Q: Which surface of the target does the binder cover? The target is a DUF6455 domain-containing protein from Alphaproteobacteria, with this sequence: MRWIDRLNERAELMGRMMETIGALNAAPHGMLAASELRLAAHRCLNCRQAEECLSWLDTHAGGADAAPDLCPNAALFADWKTRL
The starting binder is an antibody Fv, heavy chain (H:) and then light chain (L:): VH: QVQLVQSGAEVKKPGASVKVSCKASGYTFLLSYIHWVRQAPGQGLEWMGTIDVYDGETNYAQKFQGRVSMTRDTSTSTVYMELSSLRYEDTAVYYCARSNLLVELLLGENAPHLLDYWGQGTLVTVSS VL: QSVLTQPASVSGSPGQSITISCTGTSSYIGENNPVSWYQQHPGKAPKLMIYEVSKRPSGVSSRFSGSKSGNTASLTISGLQAEDEADYYCFSANSNGQLVFGGGTKLTVL

This is the structural model for those sequences.
């Protein structure tokens, strides 16, 4: 898989996860936000459970309160949601 | 499947304004940039500006500063480009194109954005 | 007139290799300025062919390659085919976030 295809795949999984758990609009804004978004994107890029992530997302299309334990960003996304 | 669908062709008089829409689907709209690129008949591509869909911040080409406005409506996954004080030389096909916000965060500061998906184009004709 | 200079046209015969150049100042095509290339067939939207100087996205033939030396980026098409006949644009950014396309090059396959 070419580098750009992997970047696009993982960015889309992360976007879907944020949307599914209600964290999409809770992501922080500004310079600090860019740093946290970059960290989250790097964690997702290096995640070895992309197939499990996709399967979980497909079975939770109606939403969920939190990311599954398999998600390396679960704690970060939960923290973002507390800032609403 | 990522798709960008633009509004239909427009005919305008000099001095008027035009507002072109670009509706996105098949991806997480909020985590993207939308770029506007125009092409006059028989001419090359010209970047007009970029909107960060997440926070609404814009970056306009110097040539269009003061005449162009880009906005987004997150409830309809749509971006708008408005060009005012139209002249005959503004006759062109106007394209929207996206880049992925998370990808761009990983690629670094000086990279030009990767315009990986494009709308079908909108012809704007300025004539009397 | 673009700050990225491309030849107005190039031509080649089927099976040949051709190279399209893109030259600018160091603020656009310097050591740390990645360059992209777009292909456009008549009446169609452009397609990304090369990014970060020399990388290909999925679905782009390995006949397309890119390089950069000094302030000149180059797109090379090997094994030229009739469908390669199109307009080609280089694309870069300066440090102030201004994005720019080159003037474009019409490739004719004879």
């Amino acid at each position: 898989m070419r580098w750009i295809d992997r970047l696009n795949e993982r960015a889309e999984l992360m976007g879907r996860m944020m949307e599914t758990i209600g964290a999409l609009n809770a992501a922080p804004h500004g310079m600090l936000a860019a740093s946290e978004l970059r960290l989250a994107a790097h964690r997702c890029l290096n995640c070895r459970q992309a197939e499990e992530c996709l399967s979980w997302l497909d079975t939770h299309a109606g939403g969920a309160d939190a990311a599954p334990d398999l998600c390396p960003n679960a704690a970060l996304f939960a923290d973002w949601k507390t800032r609403l | 499947q990522v798709q960008l669908v633009q509004s239909g062709a427009e005919v305008k008089k000099p001095g008027a304004s035009v507002k072109v829409s670009c509706k996105a689907s098949g991806y997480t709209f909020l985590l993207s940039y939308i770029h506007w690129v125009r092409q006059a008949p028989g001419q090359g591509l010209e970047w007009m500006g970029t909107i960060d869909v997440y926070d609404g911040e814009t970056n306009y080409a110097q040539k269009f500063q003061g005449r162009v406005s880009m906005t987004r409506d997150t409830s309809t996954s749509t971006v708008y480009m408005e060009l005012s004080s139209l002249r005959y030389e503004d006759t062109a096909v106007y394209y929207c194109a996206r880049s992925n916000l998370l990808v761009e965060l990983l690629l670094g500061e000086n990279a030009p954005h990767l315009l990986d998906y494009w709308g079908q184009g909108t012809l704007v004709t300025v004539s009397s | 007139q673009s700050v990225l200079t491309q030849p107005a046209s190039v031509s080649g015969s089927p099976g040949q290799s051709i190279t399209i150049s893109c030259t600018g100042t160091s603020s656009y095509i310097g050591e740390n300025n990645p360059v992209s290339w777009y292909q456009q067939h008549p009446g169609k939207a452009p397609k990304l062919m090369i990014y970060e100087v020399s990388k290909r996205p999925s679905g782009v033939s390995s006949r397309f390659s890119g390089s950069k030396s000094g302030n000149t980026a180059s797109l090379t098409i090997s094994g030229l085919q009739a469908e390669d006949e199109a307009d080609y644009y280089c694309f870069s950014a300066n440090s102030n976030g201004q994005l720019v396309f080159g003037g474009g090059t019409k490739l004719t396959v004879l």
Residues are counted straight along each chain as shown.

A: It covers a largely greasy face built from helices. Along the target's first helix run I4, L7, A11, M14 and M18; L24 follows, then a loop with A27 and H29, then a helix offering L37, A41 and H42. Charged residues dot the rim, among them R2, D5 and R38. In the starting model, H:T28, H:L30 and H:L31 gather around L24, H:Y54 bonds to the backbone of L24 and A27, and the leucine-rich CDR-H3 lies between the helices. The light chain sits near R2, I4 and D5. These structures are computed, and so is every verdict on binding that follows; nobody has measured an affinity here.

Q: Round 1 is H:E104Q. This glutamate is in CDR-H3 but has no steady contact with the target. Can you tell me whether the mutation improves or worsens predicted binding?

A: Neither; it looks neutral in the predictions, so the starting design remains the best design so far. Q104 finds no lasting contact either. Removing a negative charge probably matters little where the side chain meets nothing.

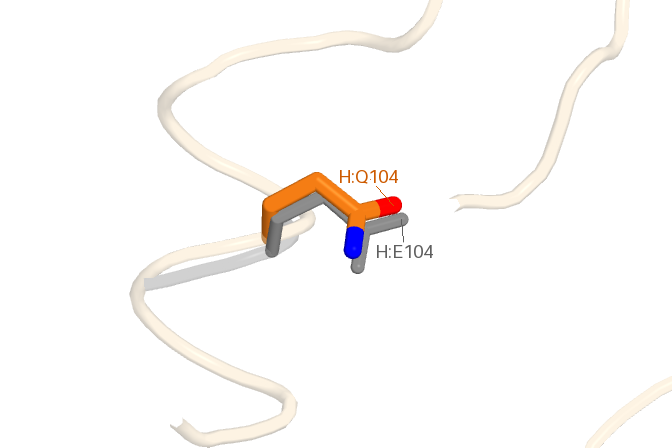
Close-up of H:E104Q, old side chain gray and new one orange, with no target residue (these would be blue) near enough to be drawn. The close-ups each come from a single predicted structure, whose polar contacts are dashed; the text follows the consensus of the predictions, so the two can differ.

Q: Round 2 is L:Q98R, in CDR-L3. The glutamine has no steady contact with the target. If this were the only difference from the best design so far, would predicted binding remain the same?

A: No, it is predicted to increase, and plainly. L:Q98R is carried forward. The contacts don't explain the gain: R98 settles on no target residue, and L:R56 even loses its backbone H-bond to the target's R2.

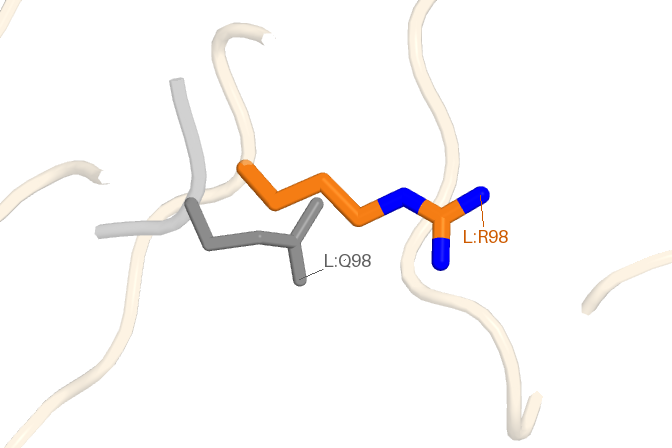
Close-up of L:Q98R, with no target residue near enough to be drawn.

Q: Round 3 is H:L106K + L:R56N. H:L106, in CDR-H3, nestles against the target's L7, A41 and H42. L:R56, in CDR-L2, sits close to R2, which carries the same positive charge. Is this variant likely to gain or lose affinity?

A: Likely to lose affinity, by a large margin in the predictions. Neither mutation is kept. The model can't place K106 or N56 with any certainty, so there are no new contacts to read. A charged lysine probably suits that greasy spot poorly, but the two mutations came together and the blame can't be divided.

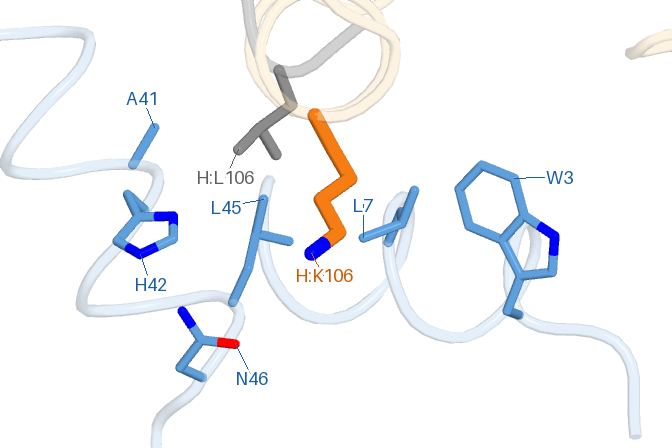
Close-up of H:L106K, with the target's W3, L7, A41, H42, L45 and N46.

Q: Round 4 is H:L114F. This leucine, near the end of CDR-H3, only grazes the target's I4. Does the mutation impair predicted binding?

A: Yes, binding is predicted to be badly impaired, and L114 stays. F114 has no steady contact with the target. Losing so light a touch hardly accounts for so large a drop, so the cause remains open.

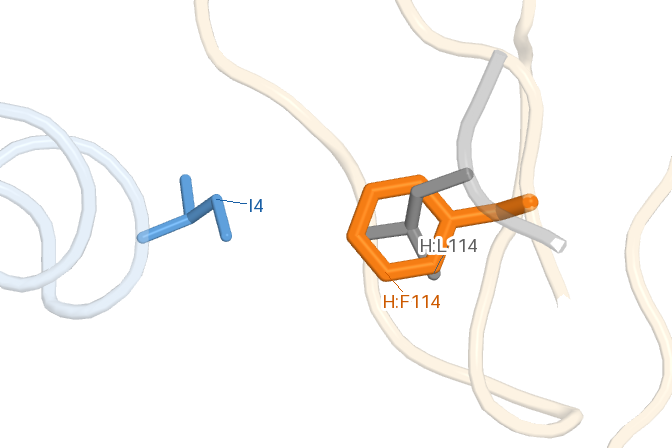
Close-up of H:L114F, with the target's I4.

Q: Round 5 is H:T28N. The threonine, in CDR-H1, rests on the target's G15 and L24. Can you tell me whether the mutation improves or worsens predicted binding?

A: It worsens it, by a large margin in the predictions, so T28 stays. The asparagine side chain forms an H-bond to the backbone of G15 but no longer rests on L24. A likely reading is that the new polar contact doesn't repay the lost greasy one.

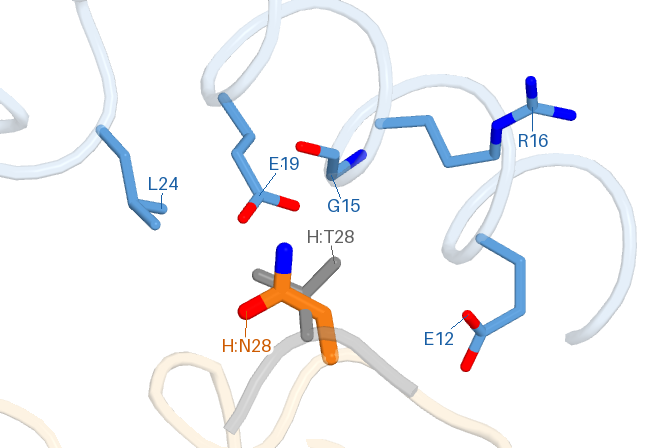
Close-up of H:T28N, with the target's E12, G15, R16, E19 and L24.

Q: Round 6 is H:L106W, at the CDR-H3 leucine that lies on the target's L7, A41 and H42. If this were the only difference from the best design so far, would predicted binding remain the same?

A: No, it is predicted to decrease, and L106 stays. W106 keeps all three contacts and adds W3 and L45, so the contact list alone would suggest the opposite. Perhaps the bulk of tryptophan costs more than its extra reach returns.

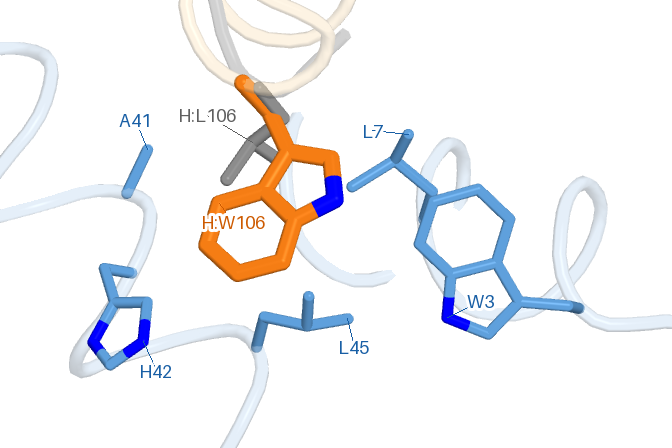
Close-up of H:L106W, with the target's W3, L7, A41, H42 and L45.

Q: Round 7 is H:L30V + H:D116N. H:L30, in CDR-H1, leans on the target's L24. H:D116, in CDR-H3, has only a marginal contact with N8. Is this variant likely to gain or lose affinity?

A: Likely to lose affinity, according to the predictions; both mutations are dropped. V30 still meets L24, N116 has no steady contact, and the neighbouring H:L107 picks up W3. Valine is smaller than leucine and may fill the space by L24 less well, but nothing here separates its effect from that of D116N.

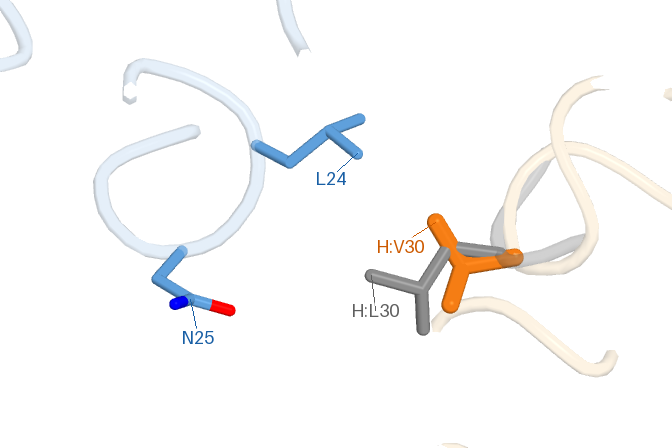
Close-up of H:L30V, with the target's L24 and N25.

Q: Round 8 is H:L31Y + L:Y51F. H:L31, in CDR-H1, covers the target's M18 and L24. L:Y51, a framework residue, rests on I4. Do these mutations impair predicted binding?

A: Yes, binding is predicted to be impaired, and neither is kept. Yet the model shows more contact: Y31 holds M18 and L24 and its side chain bonds to the backbone of L24, while F51 touches both W3 and I4. H:L107 and L:K55 also reach W3. The one listed loss is H:T28's contact with L24, which may contribute but is thin evidence for the whole result.

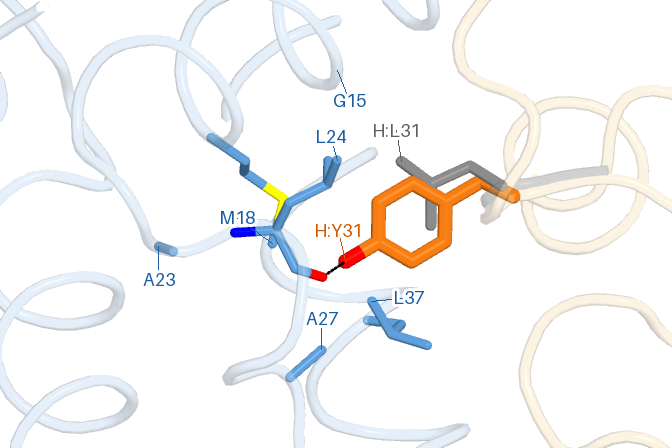
Close-up of H:L31Y, with the target's G15, M18, A23, L24, A27 and L37.

Q: Round 9 is H:T28F + H:N100E. H:T28 sits on the target's G15 and L24; H:N100, in CDR-H3, barely reaches A11. Can you tell me whether the pair improves or worsens predicted binding?

A: It worsens it, by a large margin in the predictions, so both old residues stay. Neither F28 nor E100 is placed reliably. A large ring may not fit where the small threonine sat, but the pair can't show which mutation did the harm.

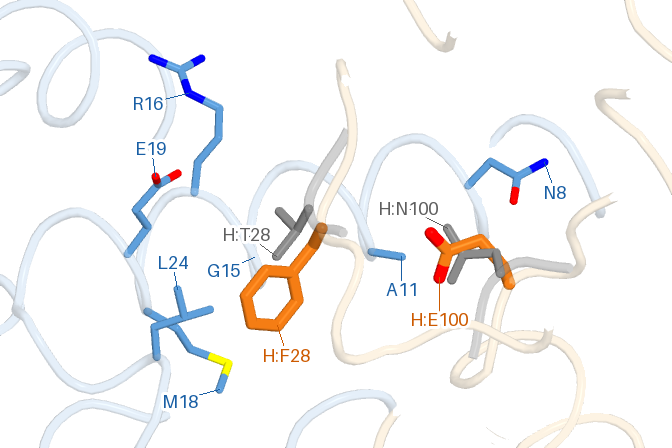
Close-up of H:T28F and H:N100E, with the target's N8, A11, G15, R16, M18, E19 and L24.

Q: Round 10 is H:P112G + L:R56L. H:P112, in CDR-H3, has no steady contact with the target. L:R56 sits near the like-charged R2. If these were the only differences from the best design so far, would predicted binding remain the same?

A: No, it is predicted to increase, and plainly. Both mutations are carried forward, alongside L:Q98R. G112 still contacts nothing, while L56 now lies along the side chain of R2. Removing one of two like charges plausibly helps, though P112G came with it and may share the credit.

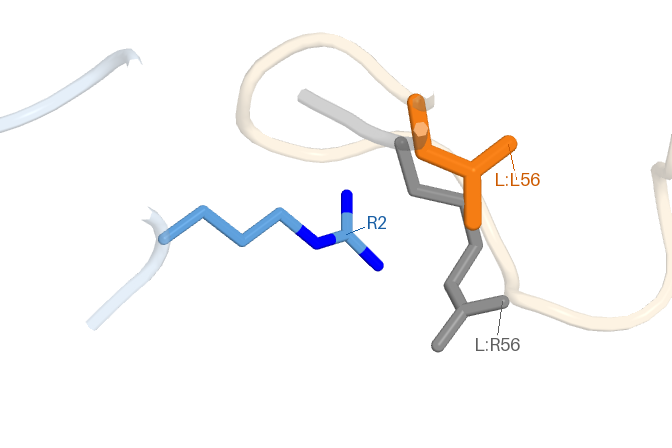
Close-up of L:R56L, with the target's R2.

Q: Round 11 is H:N100S. The asparagine has only slight contact with the target's N8 and A11. Is this variant likely to gain or lose affinity?

A: Likely neither; predicted affinity holds, and the best design so far is unchanged. S100 keeps a faint touch on A11 and gives up N8. Since the old contacts were so light, a smaller polar residue probably has little to lose.

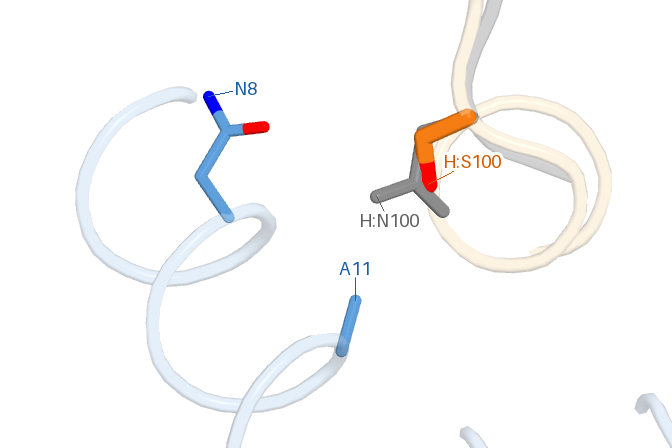
Close-up of H:N100S, with the target's N8 and A11.

Q: Round 12 is L:S58E. The serine, in CDR-L2, makes an H-bond to the target's D5. Does the mutation impair predicted binding?

A: Yes, binding is predicted to be impaired, and S58 stays. E58 still lies against D5, but the H-bond is gone and two negative charges now sit close together. Their repulsion is the likely reason.

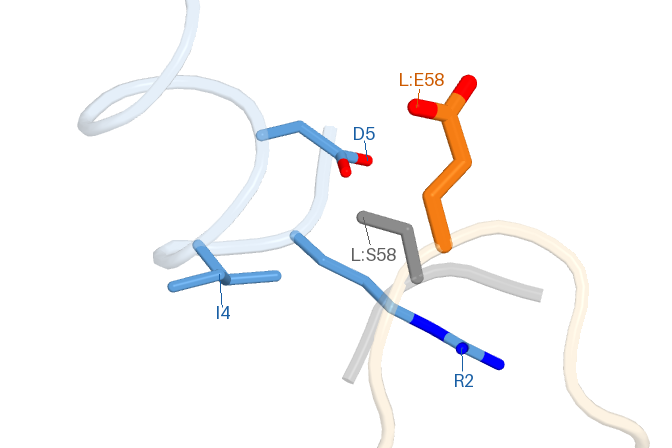
Close-up of L:S58E, with the target's R2, I4 and D5.

Q: Round 13 is H:L31G, at the CDR-H1 leucine that covers the target's M18 and L24. Can you tell me whether the mutation improves or worsens predicted binding?

A: It worsens it, by a large margin in the predictions, so L31 stays. G31 has no steady contact, and H:Y54 loses its H-bond to the backbone of L24. Glycine has no side chain to cover M18 and L24, which probably explains much of the drop.

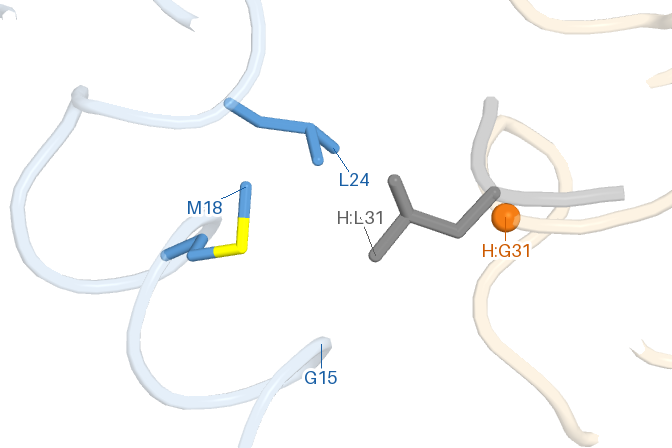
Close-up of H:L31G, with the target's G15, M18 and L24.

Q: Round 14 is H:L105Y. This CDR-H3 leucine rests on the target's L37 and R38, and its own backbone forms an H-bond to R38. If this were the only difference from the best design so far, would predicted binding remain the same?

A: Yes, it is predicted to remain about the same, so L105 stays. Y105 keeps L37 and R38 and adds A34, but the backbone bond to R38 is lost. Nearby, H:Y54 trades its bond to the backbone of L24 for one to P28, and also touches P28 and L37. These gains and losses may roughly cancel.

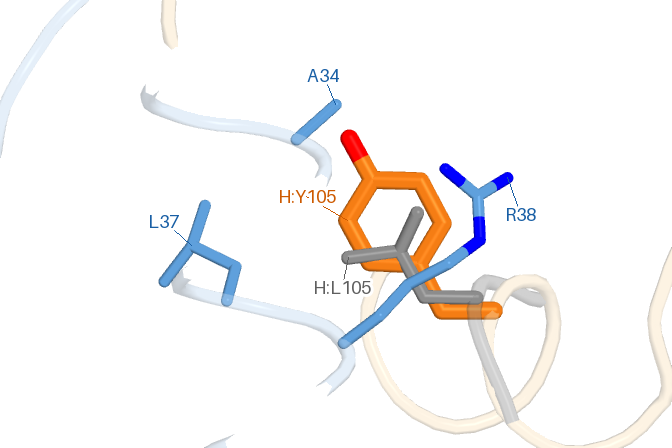
Close-up of H:L105Y, with the target's A34, L37 and R38.

Q: Round 15 is L:P57Y. The proline, in CDR-L2, meets the target through a backbone H-bond to R2. Is this variant likely to gain or lose affinity?

A: Likely to gain affinity, and plainly, in the predictions. L:P57Y is carried forward, joining L:Q98R, H:P112G and L:R56L. Y57 keeps the backbone bond to R2, while its side chain rests on I4 and forms an H-bond to N8. An aromatic ring with a polar hydroxyl can serve both neighbours, which probably accounts for the gain.

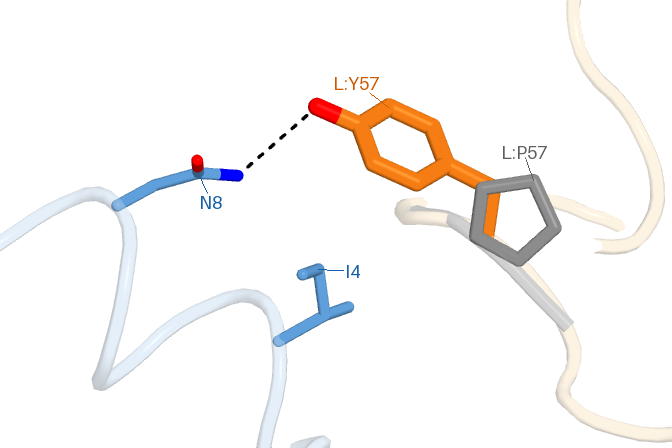
Close-up of L:P57Y, with the target's I4 and N8.

Q: Round 16 is H:T28Q + H:L114F. H:T28 rests on the target's G15 and L24, and H:L114 just grazes I4. Do these mutations impair predicted binding?

A: No; binding is predicted to be left about intact, and the best design so far stands. Q28 keeps G15 and L24, adds R16 and E19, and forms an H-bond to E19. F114 now rests on I4, while H:Y54 loses its bond to the backbone of L24. Glutamine's longer side chain may be what lets it keep L24, where asparagine did not. F114 did badly alone in round 4, but the light chain has changed since, so Q28 can't be credited with rescuing it.

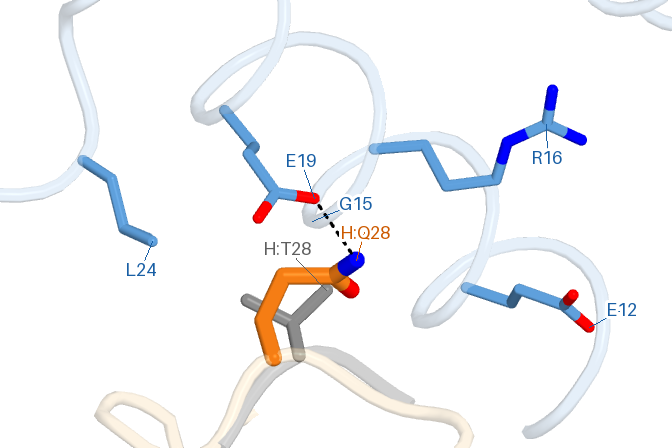
Close-up of H:T28Q, with the target's E12, G15, R16, E19 and L24.

Q: Round 17 is H:L114W + H:D116L. H:L114 has its light touch on the target's I4, and H:D116 a similar one on N8. Can you tell me whether the pair improves or worsens predicted binding?

A: It worsens it, by a large margin in the predictions, so neither is kept. W114 lies on I4 and L7, and L116 still grazes N8. H:R98 gains a salt bridge with E12, and H:N100 an H-bond to it. Against that, H:L107 loses L7, L:L56 loses R2 and L:Y57 loses its bond to N8. Bulky W114 may be crowding its neighbours, but D116L could also be involved.

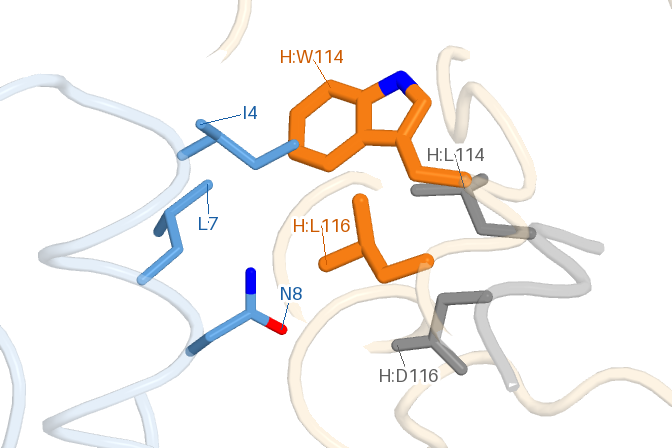
Close-up of H:L114W and H:D116L, with the target's I4, L7 and N8.

Q: Round 18 is H:L106E, again at the leucine lying on the target's L7, A41 and H42. If this were the only difference from the best design so far, would predicted binding remain the same?

A: No, it is predicted to decrease, and L106 stays. E106 gains H-bonds to R38 and H42 and touches L45, but gives up A41. Elsewhere H:L107 gains W3, while H:T28 loses L24 and H:Y54 loses its bonds to the backbone of L24 and A27. Placing a charge on a mostly greasy patch probably costs more than the new bonds return.

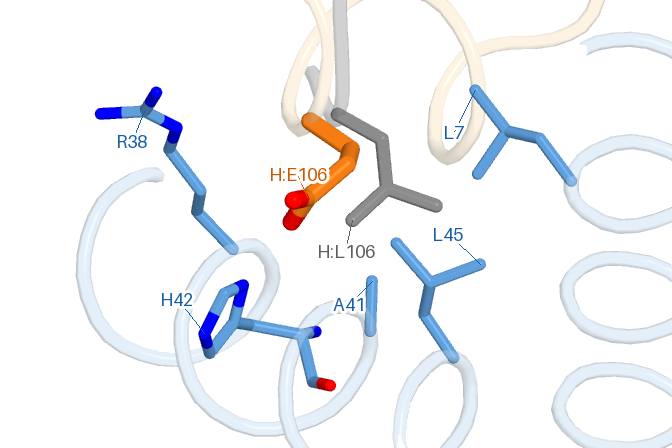
Close-up of H:L106E, with the target's L7, R38, A41, H42 and L45.

Q: Which design is the overall best, then?

A: The one from round 15, which carries L:Q98R, H:P112G, L:R56L and L:P57Y. It is predicted to bind far better than the start, and its modelled interface is confident.
Final sequences, heavy chain and then light chain: VH: QVQLVQSGAEVKKPGASVKVSCKASGYTFLLSYIHWVRQAPGQGLEWMGTIDVYDGETNYAQKFQGRVSMTRDTSTSTVYMELSSLRYEDTAVYYCARSNLLVELLLGENAGHLLDYWGQGTLVTVSS VL: QSVLTQPASVSGSPGQSITISCTGTSSYIGENNPVSWYQQHPGKAPKLMIYEVSKLYSGVSSRFSGSKSGNTASLTISGLQAEDEADYYCFSANSNGRLVFGGGTKLTVL

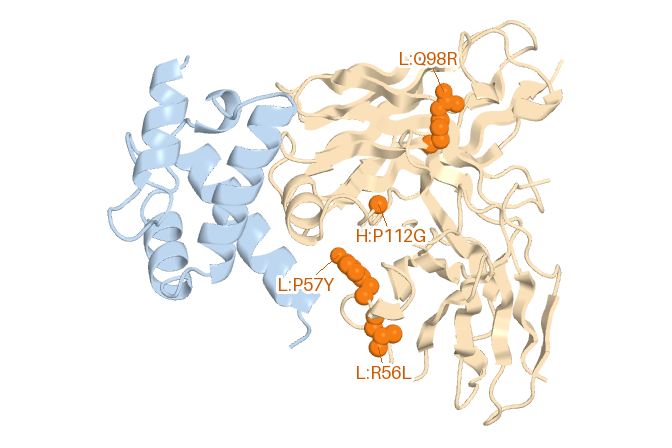
The whole final complex, target pale blue and binder pale orange, with the side chains that differ from the start as orange spheres.

Q: What does this target want from a binder?

A: The predictions favor a greasy heavy-chain core with a light-chain edge matched to its neighbours. Around the target's L24, keep leucine at H:31: glycine there is predicted to be very costly, and tyrosine did worse in a pair. Leucine at H:30 is the safer choice, though valine was tried only alongside another mutation. H:28 should keep its contact with L24; threonine does, and glutamine appears tolerable, while asparagine loses both the contact and much predicted affinity.

At H:106, facing L7, A41 and H42, leucine is favored over tryptophan and glutamate, and lysine fared very badly in a pair. H:105, by L37 and R38, accepts leucine or tyrosine. H:114 is best left as leucine: phenylalanine gave mixed results, and tryptophan failed in company. H:100 and H:104 matter less, at least for the small polar swaps tried alone.

On the light chain, tyrosine at L:57 suits I4 and N8. Near R2, an uncharged, greasy L:56 looks better than arginine, with the doubt that H:P112G arrived with it. Near D5, keep serine at L:58 and avoid a negative charge. Arginine at L:98 is favored too, for reasons the contacts don't show. Above all, extra contacts or H-bonds are not enough: several variants gained them and were still predicted to bind worse.